# Replacements in a minibinder against a putative pyridoxamine 5'-phosphate oxidase domain

Target sequence: MNIPTPASLLSPELIAMMDKGVSVNVSSCSLELRPSIMRAVGSAITAGCQTVTVYVSRPQSRQLIQDIATTGRIAVVFSEPATHRTVQIKASGARIRCAEPSDEAALARYLASMEQEVERVGYGPAFTRAMLAHRLEDVVAISFEPSQAFDQTPGPRAGTALNPRPSSAA

Starting binder, 74 residues: NEEFEKAIKAFALVAMADTEEERKKALDFAEKAFKDDKEIQELVKKARESGEKGIQKLSNILIHILKEAEFEEF

A model of the two together, with the target as the first chain:
Amino acid sequence: MNIPTPASLLSPELIAMMDKGVSVNVSSCSLELRPSIMRAVGSAITAGCQTVTVYVSRPQSRQLIQDIATTGRIAVVFSEPATHRTVQIKASGARIRCAEPSDEAALARYLASMEQEVERVGYGPAFTRAMLAHRLEDVVAISFEPSQAFDQTPGPRAGTALNPRPSSAA
Amino acid sequence: NEEFEKAIKAFALVAMADTEEERKKALDFAEKAFKDDKEIQELVKKARESGEKGIQKLSNILIHILKEAEFEEF
């Protein structure tokens, strides 16, 4: 019996999709099971595909940030605007930090990629820049290792749990 | 508006549910929030019978409702 790792839950194709600028919605809950949710302004996957980082803007995300800080629980939905390919991931032990200047490259890469994705569904870059608008000093980075994943693409496989895959050596 | 706020809350409750008690709470909320939606009522009924698999199908419908609304707020 293998203990699942984050890299073993996500196929290379899903990792490639998640590493683009796609629609990202982040959820958590309080200890009293009061839910919170917010759109991320960025996302990235670290080398080795073990850690997912999502970025949220603090002024719009205060309840979400407090809930994650309190419970460590997180669920994130990644969805390509044009294809509706969708994966939902869940984890515990999520960690929060303020964004740093070194995060600017990831935020910029996400924005540029998301502009392309949103353009495919009929909205220009000004729309996308407004949707993802933030100031770096307002951004919080939330990092976690996925422990559950579900295919949520519309269709007959919707809601299917993704099973751990054998890890391959890099 | 109020209907989208209900959908947001229902989705987040469904998404966060890990225990049988949490799933029941999420399903109870969705049942009340979408009282007049026949498709969602059927999904709630199936989710009560099928556990995790049923709740993930409900999650799928709620995700799509939120995605369709996502670009309308701007």

The target is a Burkholderiales protein containing a putative pyridoxamine 5'-phosphate oxidase domain. The site is mostly strands. Binder helix 1 lies across target P35, I37 and V77, and the following loop and helix 2 reach target L33, R73 and K90. Binder helix 4 runs from the target loop around Q152 to a hydrophobic patch around target Y123 and F127.

Nothing here is assayed: all structures and effects on binding are model predictions. Each variant is built on the working design, the best so far.

## K25R

For K25R, predicted binding holds. In helix 2, arginine keeps the lysine's contact with target L33 but loses its hydrogen bond to the target E32 backbone, which suggests that bond matters little. The starting binder remains the working design.

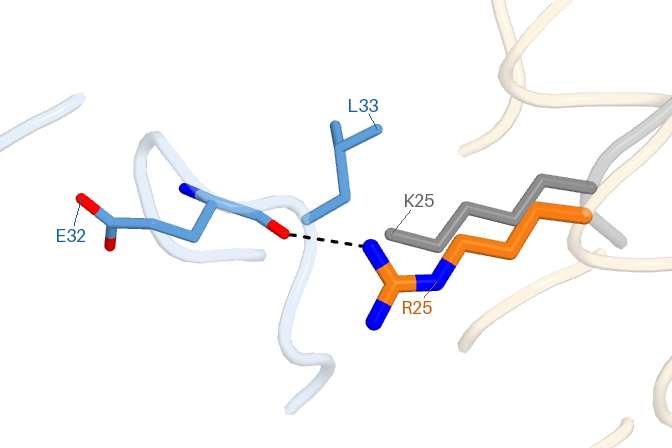
K25R beside target E32 and L33, with the old side chain gray, the new one orange and target residues blue. Each close-up shows one of several predicted models, with close polar atoms joined by dashes; the discussion ignores those that don't recur across predictions.

## F11W/L66M/F74Q

The F11W/L66M/F74Q variant's predicted affinity increases. In helix 1, tryptophan keeps the phenylalanine's contacts with target I37 and V77 and also reaches S27, A75, V76 and Q88. In helix 4, M66 finds target N25, while Q74 at the binder's tail gives up target F127 and M131. The larger ring plausibly helps by covering more of the strands, though its share is not isolated. All three replacements carry forward.

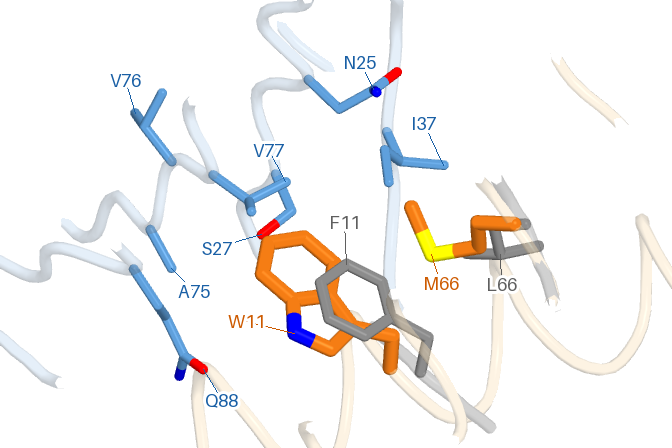
F11W and L66M with target N25, S27, I37, V77 and Q88.

## E22D/F71R

The call for E22D/F71R is that computed binding is down. Binder F71 sits among target P81, V118, V121, Y123, F127 and M131, a largely nonpolar patch where charged arginine finds no lasting contact. The shorter D22 still touches target L33 but loses the salt bridge to target R73. Either loss could be responsible, and neither replacement is kept.

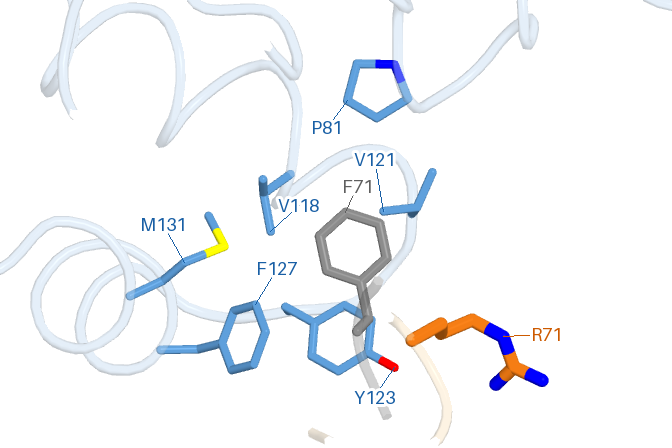
F71R with target V118, Y123, F127 and M131.

## A15E/F71Y

Swap in A15E/F71Y and the binder is predicted to end up much weaker. E15, in helix 1, adds a hydrogen bond to target Q88, but binder W11 loses target A75, V76 and Q88, so the glutamate may crowd the ring. Y71 retains only target Y123 and F127. This variant alone cannot separate the two effects, and it is dropped.

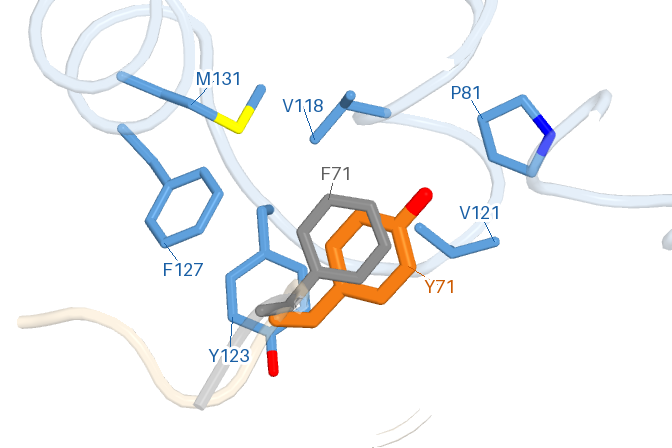
F71Y with target P81, Y123, F127 and M131.

## L13A/M16Y

Relative to the working design, L13A/M16Y is expected to bind far worse. In helix 1, A13 loses target L33 and only grazes P35. Y16 adds hydrogen bonds to target S27, S28 and A75, yet the backbone bonds from binder positions 16 and 17 to target K90 disappear. The new bonds apparently cannot repay these losses, and the pair is discarded.

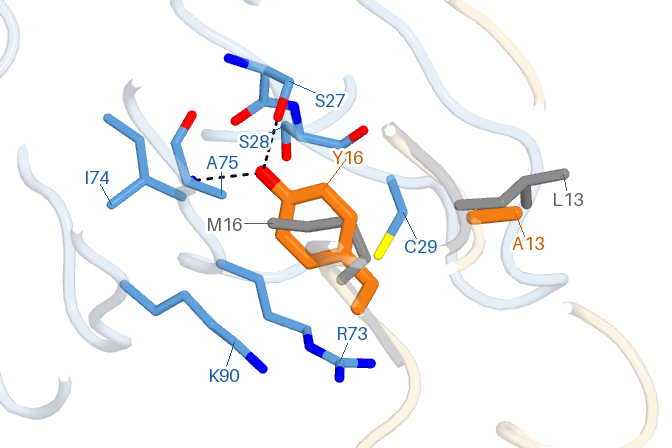
M16Y and L13A with target S27, S28, A75 and K90.

## E52L/E70D

In summary, E52L/E70D is a neutral change in predicted binding. In helix 4, the shorter D70 preserves the hydrogen bond to target S23 and the salt bridge to target R39, so either acid seems to serve. Binder position 52 loses only a marginal contact with target F150. The working design stands.

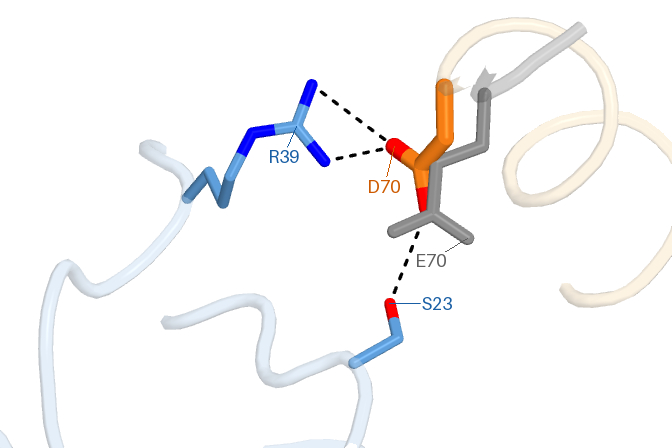
E70D with target S23 and R39.

## W11I/Q74D

With W11I/Q74D, modelled binding worsens. Isoleucine merely brushes target I37, where tryptophan spreads across the strands. Binder position 74 has no stable contact before or after, so the missing ring is the likelier cause. W11 and Q74 stay.

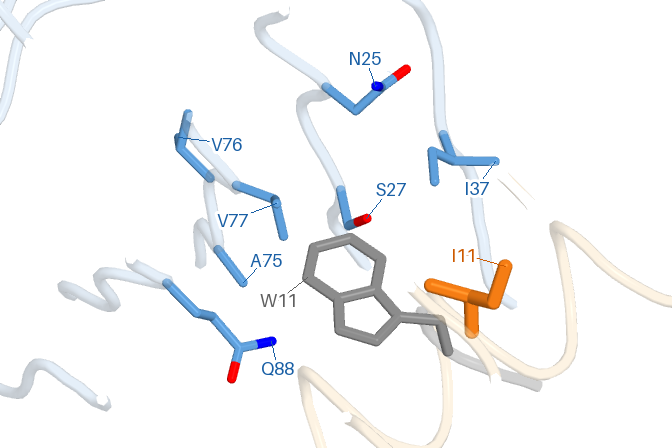
W11I with target S27, I37, V77 and Q88.

## L13A/A17L

The L13A/A17L variant's computed affinity decreases sharply. Binder position 13 again loses target L33. L17, in the loop, picks that contact up, but binder positions 16 and 17 both lose their backbone bonds to target K90. A bulkier loop residue may shift the backbone, although L13A could also be at fault. Neither is kept.

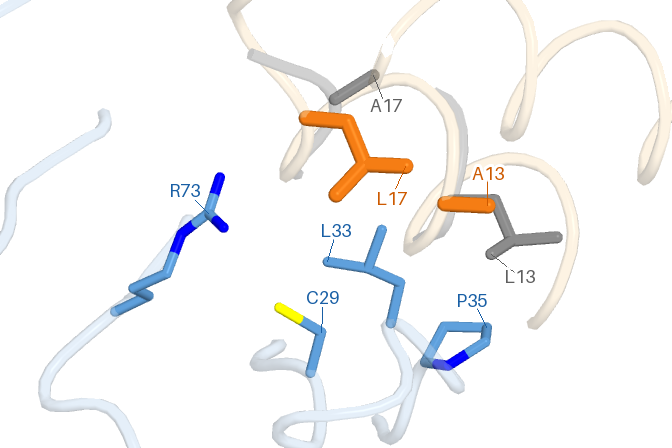
A17L and L13A with target C29, L33, P35 and R73.

## M16L

The prediction for M16L is that binding is up. At the end of helix 1, leucine touches the same target residues as methionine (S28, C29, R73, I74 and A75) and keeps the backbone bonds to target R73 and K90. The contacts do not explain the gain, though a less flexible side chain may cost less to hold in place. M16L joins the working design.

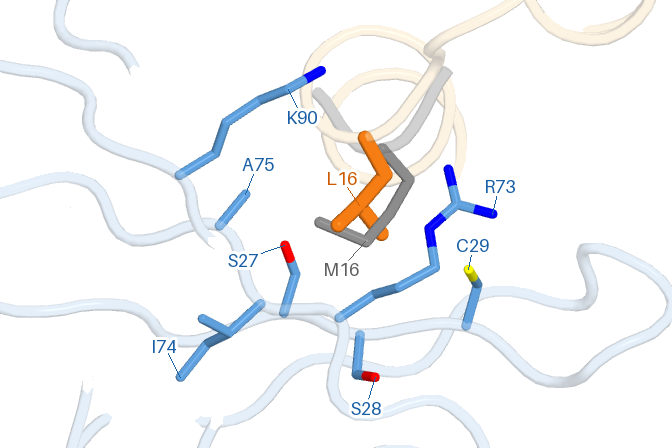
M16L with target S28, C29, R73, I74, A75 and K90.

## E22Q/F71L

Introduce E22Q/F71L and the model gives a far weaker binder. Neutral Q22 cannot form the salt bridge to target R73, and L71 only skims target Y123, leaving the hydrophobic patch mostly uncovered. As with E22D/F71R, the two losses come together and cannot be ranked. The variant is set aside.

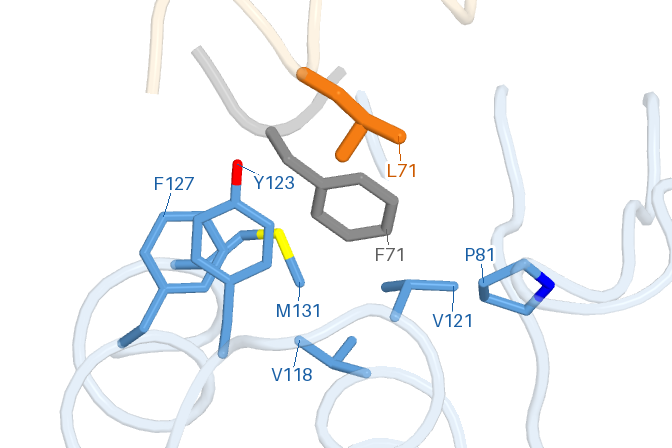
F71L with target V118, Y123, F127 and M131.

## K57R

Against the working design, K57R is predicted to bind about the same. Arginine loses the hydrogen bond from helix 4 to the target A158 backbone, while binder Q74 gains contact with target M131. That bond looks dispensable, but with no clear gain K57 stays.

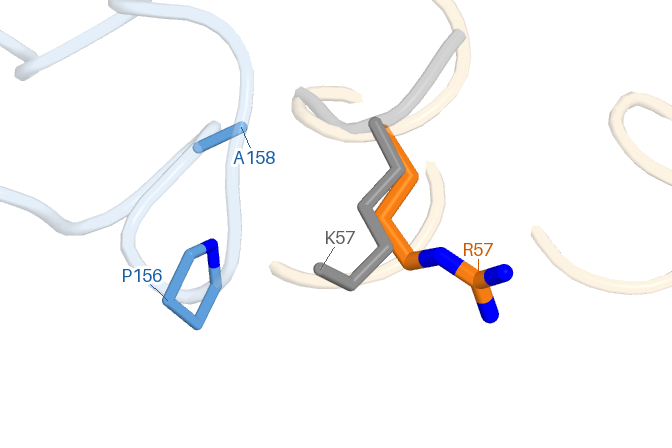
K57R with target P156 and A158.

## L16I/F71Y

L16I/F71Y amounts to a neutral change in computed binding. I16 loses target A75 but keeps both backbone bonds, and Y71 rests against target V121, Y123 and F127. Tyrosine thus seems tolerable, which points toward A15E as the likelier problem in A15E/F71Y. The working design is unchanged.

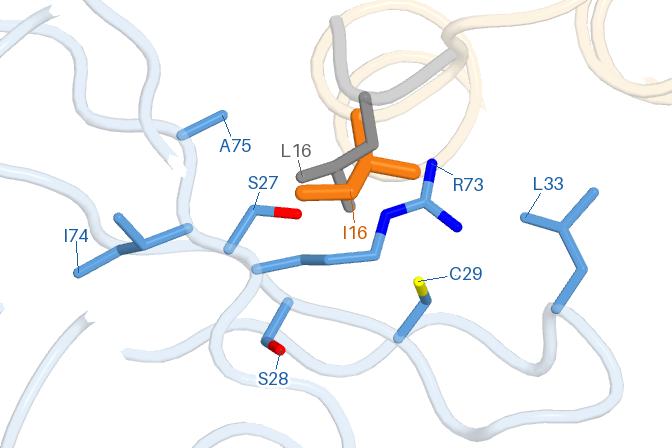
L16I with target S28, C29, R73, I74 and A75.

## A12V/E22M/M66K

For A12V/E22M/M66K, predicted binding worsens greatly. V12 presses more closely than alanine on target S27, P35 and I37, while its neighbor W11 loses target A75, V76 and Q88, suggesting crowding. M22 touches target R73 without a salt bridge, and K66 brings a charge near nonpolar target I37. Any of these could contribute, and none is kept.

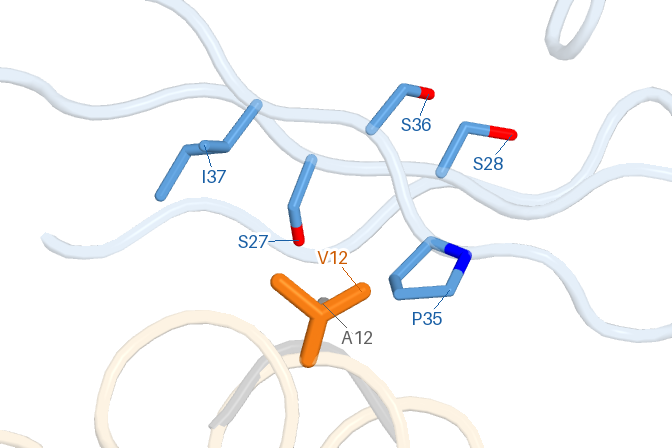
A12V with target S27, P35, S36 and I37.

## L16V/D18A

The L16V/D18A variant's expected affinity decreases. The smaller V16 packs against only target S28 and C29 and loses its backbone bond to K90. In the binder loop, A18 removes the salt bridges to target R73 and K90. Both packing and charge pairing may matter, and L16 and D18 remain.

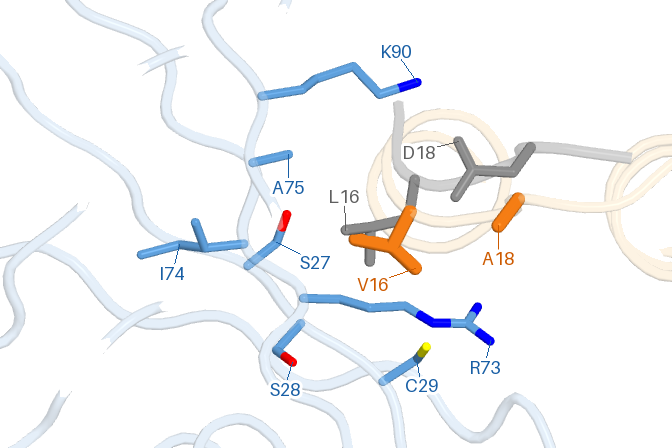
L16V and D18A with target S28, C29, R73 and K90.

## L16W/Q56N/N60Q

The call for L16W/Q56N/N60Q is that modelled binding is far down. Bulky W16 gains a hydrogen bond to target S27 but loses the backbone bonds to target R73 and K90. In helix 4, shortening one amide side chain and lengthening the other removes their hydrogen bonds to target Q152, plus that from position 56 to target Q88. Either region could explain the drop, and the variant is discarded.

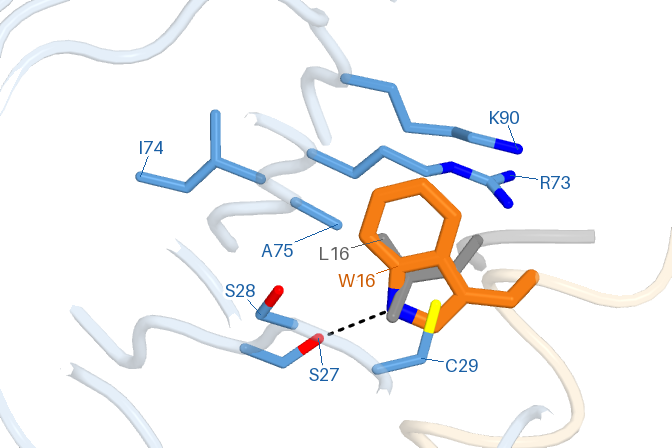
L16W with target S27, C29, R73 and K90.

## I8K/K67L

Swap in I8K/K67L and the binder is predicted to end up stronger. K8, in helix 1, touches target I37 as isoleucine does. L67, in helix 4, gives up hydrogen bonds to target S79, H84 and T86 and makes only slight contact. Nearby, binder I63 gains target Q88 and binder H64 gains target T86, while W11 loses target I37 and Q88. The contacts offer no clear explanation, though removing a partly buried charge might help. Both replacements carry forward.

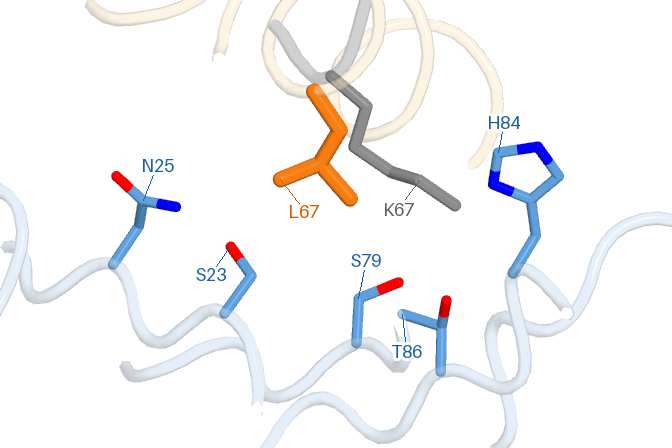
K67L with target S23, N25, S79, H84 and T86.

## The resulting design

The best design overall carries I8K/F11W/M16L/L66M/K67L/F74Q. It is predicted to bind far better than the start, and its interface is modelled with confidence.

Final sequence: NEEFEKAKKAWALVALADTEEERKKALDFAEKAFKDDKEIQELVKKARESGEKGIQKLSNILIHIMLEAEFEEQ

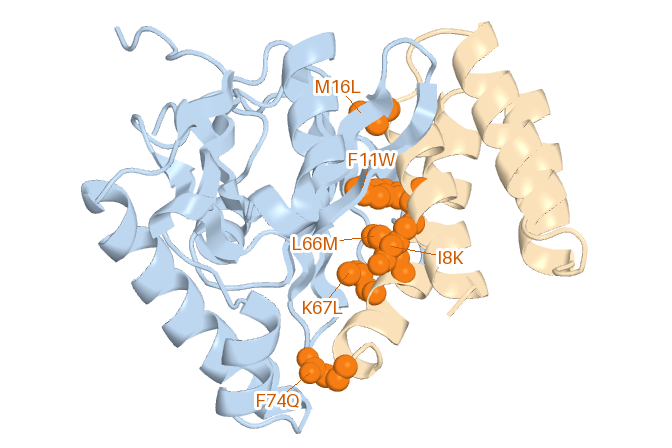
The final complex, with the target pale blue, the binder pale orange and side chains that differ from the start as orange spheres.

## What this target wants from a binder

The predictions favor two aromatic anchors on the binder: tryptophan at 11 over the strands, and phenylalanine, or perhaps tyrosine, at 71 in the patch around target Y123 and F127. At binder position 16 they favor a medium aliphatic side chain, with leucine the only gain isolated by a single replacement.

Around these, the favored designs keep binder L13 against target L33, binder D18 and E22 paired with the basic target R73/K90 patch, and binder Q56 and N60 bonded to target Q152. Either acid at binder position 70 suits target R39, and position 67 appears not to need its hydrogen bonds.

The warnings come from combined replacements, so they are less certain. The predictions disfavor enlarging binder A12, A15 or A17, placing an aromatic ring at 16, trimming L13, removing the rings at 11 or 71, and breaking the salt bridges to target R73.